Review of a minibinder against Enterococcus type I 3-dehydroquinate dehydratase

The binder covers a stretch of Enterococcus type I 3-dehydroquinate dehydratase made up of strands, neighbouring loops, the end of a helix and a phenylalanine-rich tail. All structures and outcomes here come from computation, not experiment.

Target sequence: MKREKQTRKLGGTVKPVIVKNVRIGEGNPKIVVPIVAPTAEDILAEATASQTLDCDLVEWRLDYYENVADFSDVCNLSQQVMERLGQKPLLLTFRTQKEGGEMAFSEENYFALYHELVKKGALDLLDIELFANPLAAQNFIFITKKKREKKFFFFYFFFFNFL

The starting binder has 68 residues, with two helices and three strands: MSLRELAERAVRKAREEIPEPIRRRLREILRRGYYYLLFFPVGGRLFAVKFTFDDDGELKFLGAFLIL

A model of the two together, with the target as the first chain:
């Protein structure tokens, strides 16, 4: 006789978001390891090392990358990073300098980078800062969802402004 | 309810939900800059709370976000 324990969702009715082998919104908290290295060589080494870490997802902090302004290079490197991650989802994040990141981009360059990544790069999730320009962020998501198969988007909230 | 209020509710739930065995495991790996996501629905939307632990083993919240 097969007994299947029903999983009780904490706090709600929303179905989990499934990305590769990870069920976001179910079970224990998910563990993310950030890659913060400045060179392609070190970024790829960190991506390879992530396969043996006890983590659920990998974030690549694009703002640490010394060549992040070369969008074609970033897109090609993202494909190599994803290949190294295997079944672990890839979260891409450019953290703007205003929000504590390492590289200053104009708003135009920020969204141009993200448009190129969605079009030609490899990612499973994308971290999009909301507060600097909420309309621009929402417009990016609207346009992107019409053009491409599903990518999951995080709207980043300034945590220290919560009180 | 605003998105900010929903995110604040998500942070409060994260403070309540992390069991001690998981806290112990997380503390052992935190020195590599790892962070954690706890998800729950609020107002029909899926929110994530990003958190880590400080050197004293207390929760340090790094952000909250809506998943679309």
């Amino acid at each position: 006789m097969k007994r299947e324990k029903q999983t009780r969702k904490l706090g709600g009715t929303v179905k989990p978001v499934i990305v590769k082998n990870v069920r976001i919104g179910e079970g224990n908290p998910k563990i993310v390891v950030p890659i913060v290295a400045p060179t392609a060589e070190d970024i790829l080494a960190e991506a390879t090392a992530s396969q043996t870490l006890d983590c659920d997802l990998v974030e690549w902090r694009l703002d640490y990358y010394e060549n992040v302004a070369d969008f074609s290079d970033v897109c090609n490197l993202s494909q190599q990073v994803m290949e190294r991650l295997g079944q672990k989802p890839l979260l891409l994040t450019f953290r703007t300098q205003k929000e504590g990141g390492e590289m200053a981009f104009s708003e135009e360059n920020y969204f141009a980078l993200y448009h190129e990544l969605v079009k030609k790069g490899a990612l499973d999730l994308l971290d999009i800062e909301l507060f600097a320009n909420p309309l621009a962020a929402q417009n990016f998501i609207f346009i992107t969802k019409k053009k491409r198969e599903k990518k999951f988007f995080f709207f980043y909230f300034f945590f220290f402004n919560f009180l | 309810m605003s998105l900010r209020e929903l995110a604040e509710r998500a942070v409060r739930k994260a403070r309540e939900e992390i069991p001690e065995p998981i806290r112990r495991r997380l503390r052992e790996i935190l020195r590599r800059g790892y962070y954690y996501l706890l998800f729950f629905p609020v107002g029909g939307r899926l929110f994530a709370v990003k958190f880590t632990f400080d050197d004293d083993g207390e929760l340090k919240f790094l952000g909250a976000f809506l998943i679309l």

Each candidate adds substitutions to the incumbent, the best binder so far, and is compared with it. Substitutions are always in the binder.

Candidate 1 carries E8M and P41A. E8, in the first helix, grazes target F162, and P41, in the first strand, rests on target G12 and V14. Predicted engagement is comparable to the incumbent's, so neither substitution is kept. M8 packs on F162 while A41 retains only V14, so a small gain and loss may cancel.

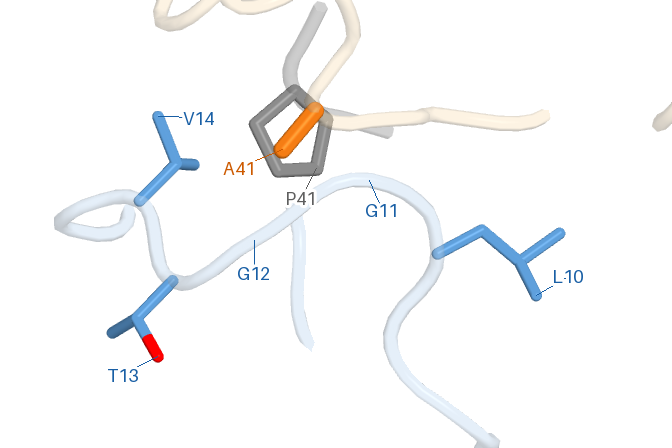
P41A near target G12 and V14, with the old side chain gray, the new one orange and target residues blue. These views use one predicted model apiece and draw its polar contacts as dashes; the description keeps to bonds found in a majority of the models.

Candidate 2 combines R15H, K50Y and F65L. R15, in the first helix, has no steady partner; K50, in the second strand, lies near the like-charged target R95; and F65, in the third, packs on target F155 and F157. The set is predicted to be strongly destabilizing for binding and is dropped. The model cannot place this binder with confidence, leaving no contacts to identify the cause.

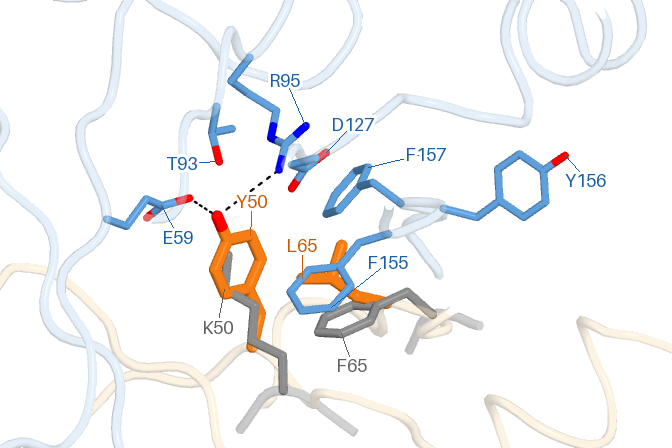
F65L and K50Y with target R95, F155 and F157.

Candidate 3 is F39L, at a first-strand position touching target I24, G25 and K30. In the model this seems to help binding, and it becomes the incumbent. The pose shifts: L39 packs on target I24, K30, V32 and F155 and forms a backbone hydrogen bond with K30, while binder I29 reaches target C55. The smaller, still hydrophobic leucine probably lets the strand seat better.

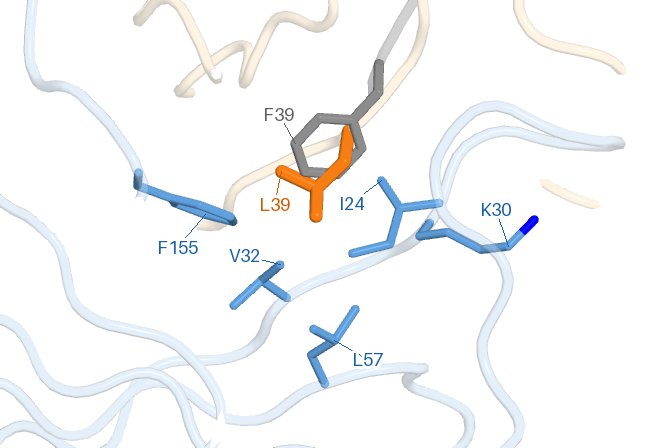
F39L among target I24, K30, V32 and F155, with the old binder laid onto the new pose.

Candidate 4 pairs P41D with F65Q. P41 now touches target V14 and G25, and F65 packs on target F157 and F159. The predicted grip loosens, and the incumbent stays. D41 only brushes its neighbours, and Q65 keeps F157 and hydrogen-bonds to target D127. An acid beside a nonpolar patch may be costly, but the two effects cannot be separated.

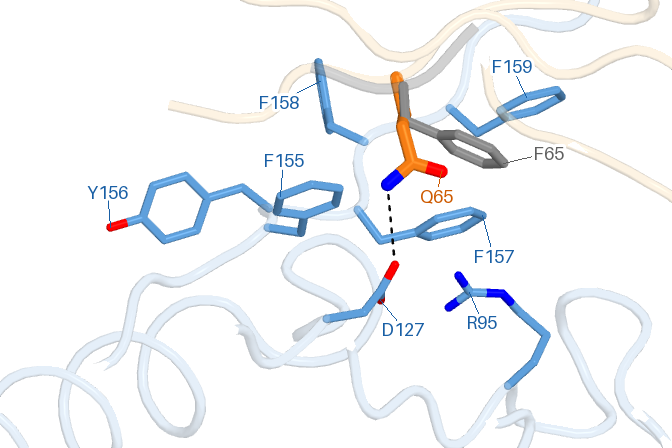
F65Q near target D127, F157 and F159.

Candidate 5 makes R25L and I67K. R25, in the second helix, forms salt bridges with target D54 and D56, hydrogen-bonds to the D54 backbone and packs on target I31. I67, in the third strand, touches target F155. Predicted binding is probably far looser than the incumbent's, and the pair is discarded. In a shifted pose, L25 has no steady contact and K67 lies against target V17 and F153. Lost charge pairing is a likely cause, though lysine among hydrophobic residues may contribute.

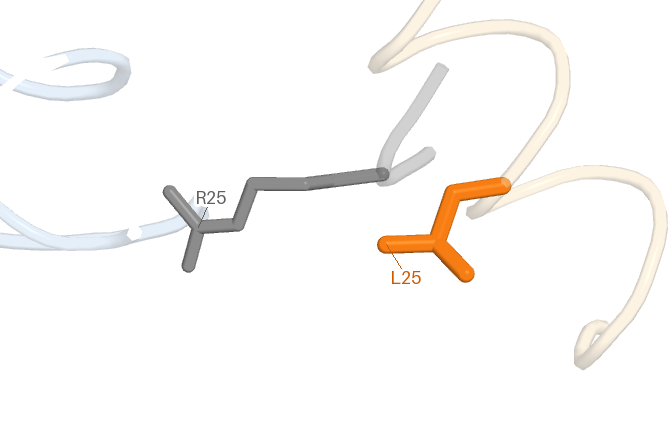
R25L with the old binder laid onto the new pose and no target residue near enough to draw.

Candidate 6 introduces Y36V and F65I. Y36, in the first strand, packs on target V33, and F65 on target F157 and F159. This variant is expected to surpass the incumbent in binding, and replaces it. V36 only skims target V32 and V33, and I65 keeps F157. The contacts thin out and do not explain the gain; both β-branched residues may simply suit their strands.

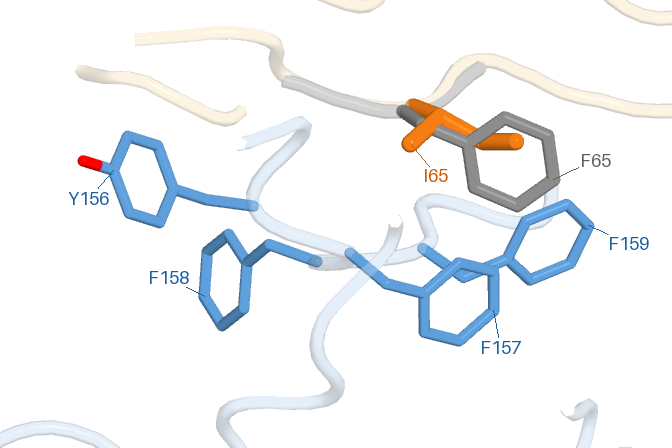
F65I beside target F157 and F159.

Candidate 7 changes the second strand with K50R and F51L, where neither old residue has a steady target contact. Predicted engagement improves, and both are carried forward. R50 brushes target F159 and L51 stays out of contact. Elsewhere, binder R32 gains hydrogen bonds to target T52 while binder Y35 loses those to target E59 and R61, so the benefit may be indirect.

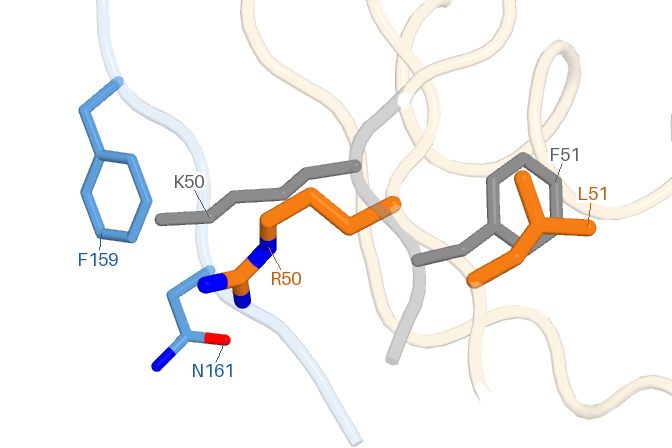
K50R and F51L with target F159 and N161.

Candidate 8 brings R4E, F40V and I65Q. R4, in the first helix, packs on target F160; F40, in the first strand, on target P29; and I65 on target F157 and F159. The computed verdict is stabilizing for binding, making this the incumbent. E4 touches both F160 and target F162, V40 loses contact, and Q65 lies against target Y156 and F159. A better fit along the tail is plausible, but no substitution can be credited alone. Glutamine at 65 also appears in the less favored candidate 4, so its accompanying substitutions or background evidently matter.

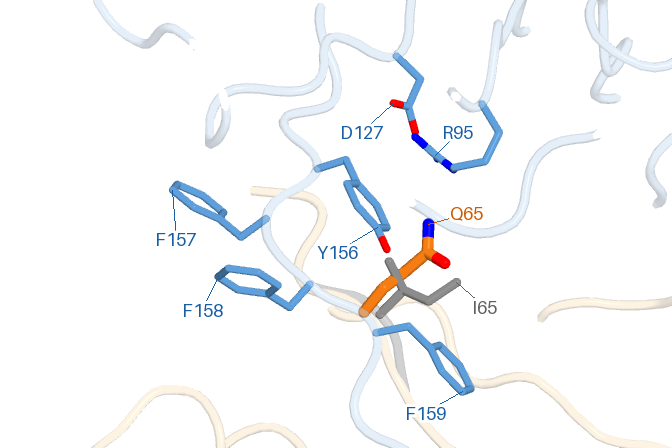
I65Q beside target Y156, F157 and F159.

Candidate 9 has A7V and I67V. A7, in the first helix, packs on target F160 and F162, while I67 packs on target F154 and pairs with the target F155 backbone. The change seems binding-neutral in the model and is not kept. V7 loses contact, and V67 packs on F155 and pairs with the target Y156 backbone instead. The tail appears to tolerate a shifted strand pairing.

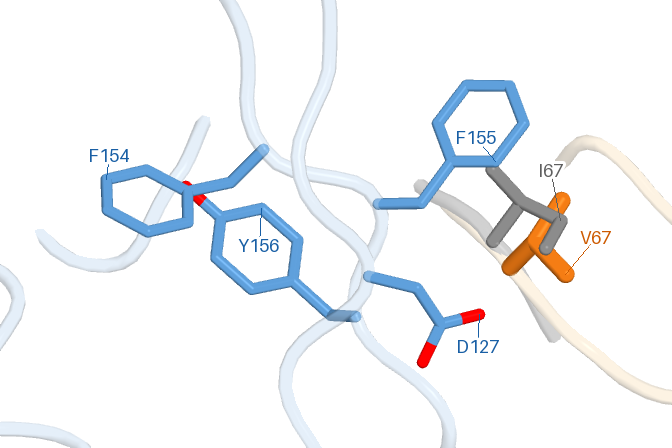
I67V alongside target F154, F155 and Y156.

Candidate 10 is L3V, at a first-helix position resting on target F160. The predicted grip neither tightens nor loosens, so the incumbent stands. V3 still reaches F160, suggesting that a shorter hydrophobic side chain suffices.

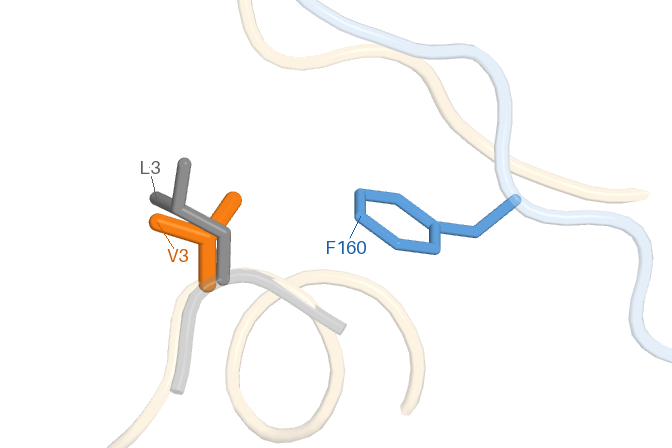
L3V next to target F160.

Candidate 11 is R25D, replacing the arginine that pairs with target D54 and D56. Modelled binding is probably much looser, and the substitution is set aside. D25 hardly reaches D54, the pose shifts, and binder L26 leaves target I31. This lone substitution shows the weight of position 25, where aspartate removes the salt bridges and presumably repels the target's acids.

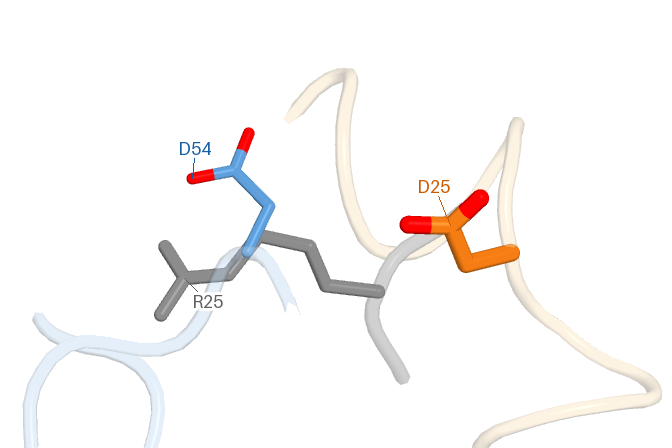
R25D near target D54, with the old binder laid onto the new pose.

Candidate 12 combines L37I and I67V. L37, in the first strand, packs on target V32 and pairs with its backbone; I67 engages target F154 and F155. The variant is expected to roughly equal the incumbent in binding, and is not adopted. I37 keeps the backbone bond without the packing, and V67 again pairs with target Y156. Preserved backbone bonding may matter more here than exact side-chain shape.

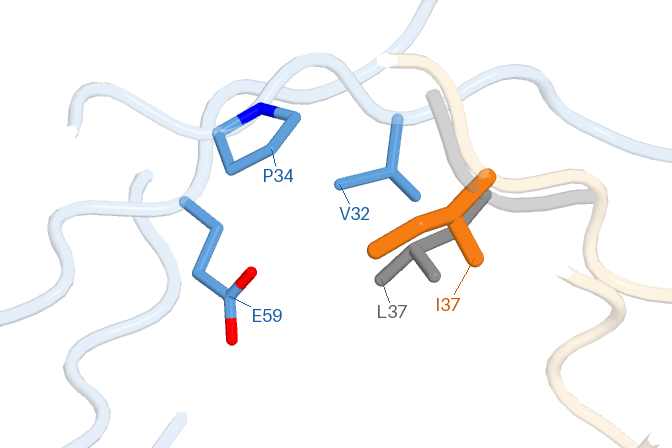
L37I near target V32, P34 and E59.

Candidate 13 is I22S, in the second helix, where isoleucine packs on target N28. Predicted engagement is reduced, and I22 stays. S22 only grazes target N28, P29 and I31, and the binder's first helix loses contacts with target F160 and F162. Isoleucine's bulk probably helps hold the whole binder in position.

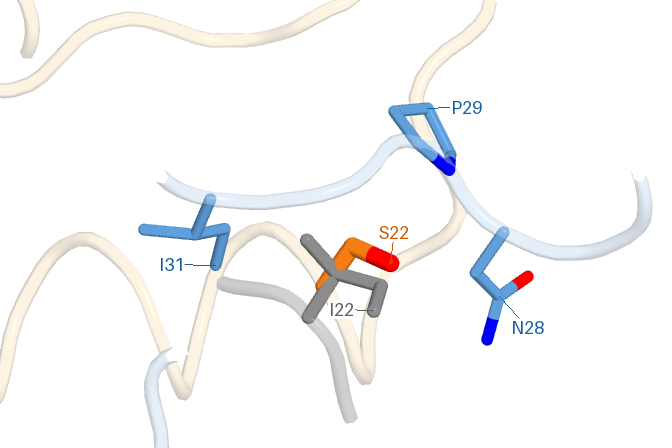
I22S near target N28, P29 and I31.

Candidate 14 joins R25D to L62A. R25 pairs with target D54 and D56, while L62, in the third strand, packs on target L163 and bonds to the target F162 backbone. The prediction is strongly destabilizing for binding, and neither is kept. D25 and A62 make only glancing contact with D54 and F162, respectively. R25D alone gives a similarly large loss, so the cost of L62A is unknown.

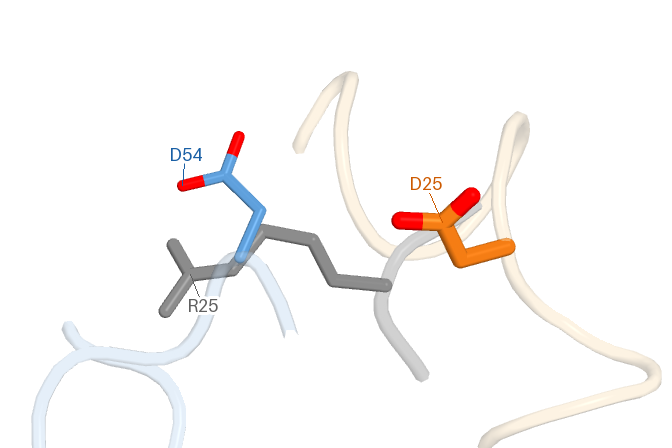
R25D and target D54, with the old binder laid onto the new pose.

Candidate 15 alters the second helix with R25I and I29M. R25 holds the same acidic pair, and I29 packs on target V33 and C55. This seems to hurt modelled binding badly, and the incumbent remains. I25 packs on target D54, and M29 spreads across target I31, V33, L53, D54 and C55, while binder R32 loses its bonds to target T52. Extra packing apparently cannot replace the salt bridges.

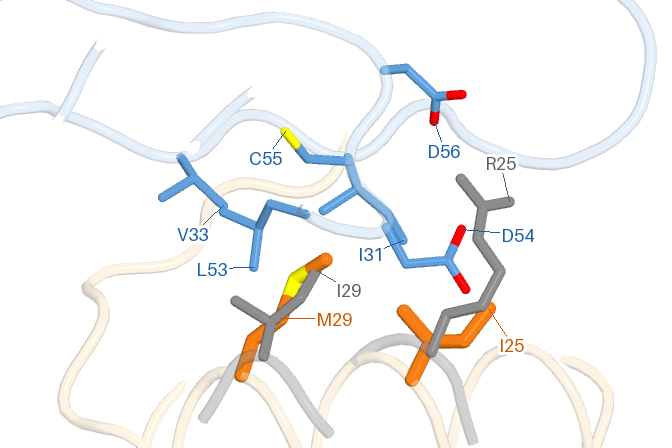
I29M and R25I among target I31, V33, L53, D54 and D56.

Candidate 16 carries P19L, R32Y and L46Q. Loop residue P19 brushes target N28, and L46, in the second strand, brushes target I24 and G25. R32, in the second helix, hydrogen-bonds to target T52 and packs on target L53. The computed grip loosens, and the set is dropped. L19 and Y32 have no steady partners, and Q46 remains marginal. Losing arginine's bonds is the clearest candidate cause, though it is not isolated.

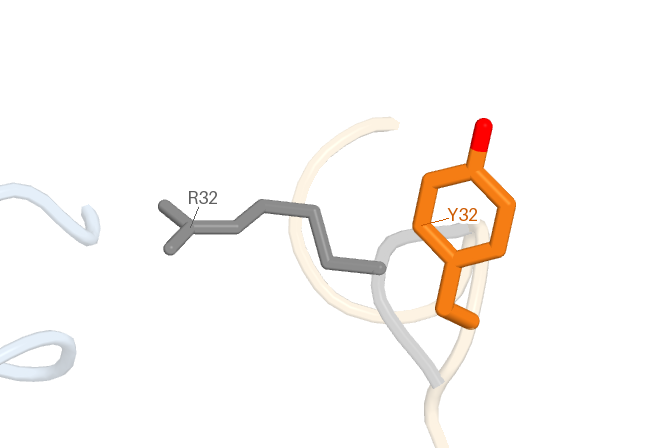
R32Y with the old binder laid onto the new pose and no target residue within drawing range.

Candidate 17 pairs I22A with L66P. I22 rests on target N28, and L66, in the third strand, on target F157. Predicted binding is probably looser, so the incumbent holds. The pose shifts, A22 loses contact, P66 packs on target F158, and the first helix loses packing on target F162. Shrinking position 22 may again be responsible, and proline, lacking a backbone NH, generally suits strands poorly.

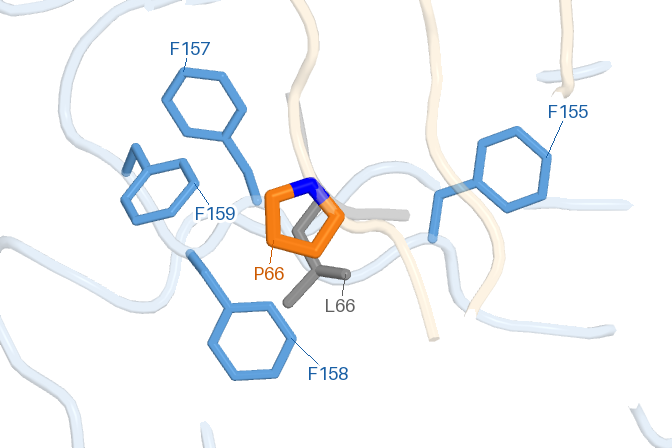
L66P beside target F157 and F158.

Candidate 18 makes Y34R, V36Y and R50K. Loop residue Y34 packs on target V33 and L53, binder V36 skims target I31 through P34, and R50 touches target F159. The variant is expected to fall short of the incumbent in binding and is not retained. R34 forms a salt bridge with target E46 and bonds to the target V36 backbone, Y36 packs on V33, and K50 keeps F159. These gains may not repay the lost Y34 packing and the bonds binder R32 loses to target T52.

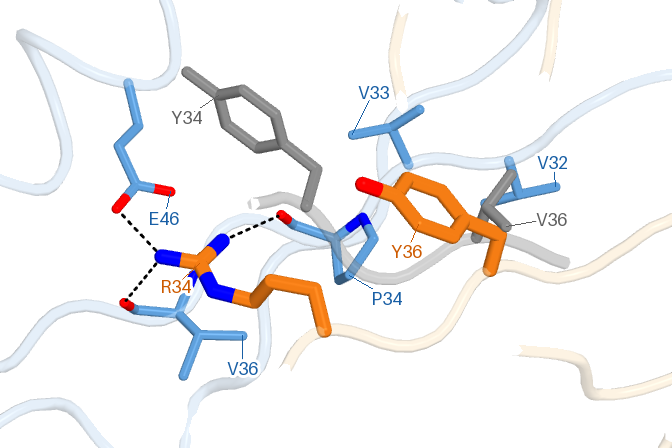
Y34R and V36Y near target V33, V36 and E46, with the old binder laid onto the new pose.

Candidate 19 combines P19E, I22G and I67L. P19 and I22 sit by target N28, and I67 engages target F154 and F155. Predicted engagement is reduced, and none is carried forward. E19 and G22 have no steady contact, and L67 packs on F155 without the backbone bond. The result fits a need for bulk at 22, although glycine's poor helix propensity and the other substitutions may contribute.

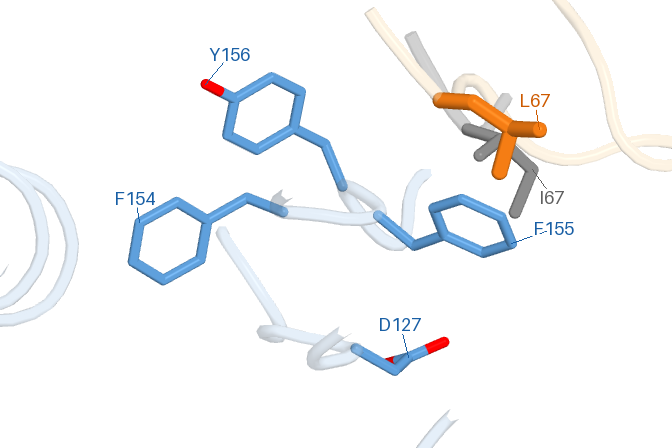
I67L alongside target F154 and F155.

The best design is candidate 8, which carries R4E, Y36V, F39L, F40V, K50R, F51L and F65Q. It is predicted to bind far better than the start, with a confidently modelled interface.

Final sequence: MSLEELAERAVRKAREEIPEPIRRRLREILRRGYYVLLLVPVGGRLFAVRLTFDDDGELKFLGAQLIL

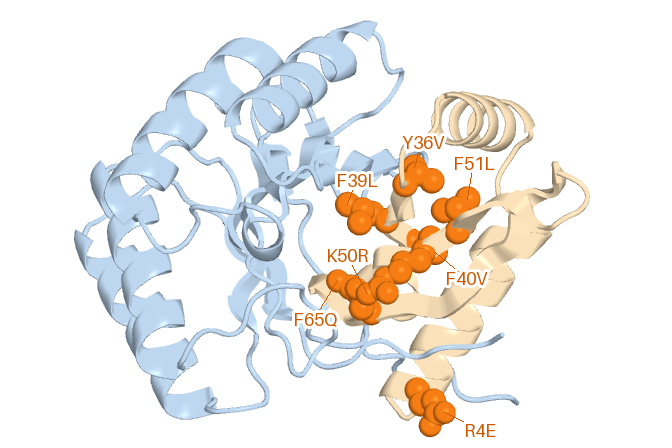
The final complex, with the target pale blue, the binder pale orange and side chains that differ from the start as orange spheres.

Above all, the predictions favor arginine at binder position 25, facing target D54 and D56; every candidate with an acidic or hydrophobic replacement fares far worse. They also favor bulky isoleucine at 22 against target N28, and leucine over phenylalanine at 39, where the first strand pairs with the target's K30 to V32 backbone. Less certainly, they favor R32 bonding to target T52 and Y34 packing on target V33 and L53.

Along the target's aromatic tail, the favored design pairs its third strand with the backbone and lays its first helix over F160 and F162. Conservative hydrophobic swaps appear tolerated at binder positions 3, 37 and 67. The predictions argue against small residues at 22 and, tentatively, proline at 66, and against giving up R25's charge pairing for additional packing.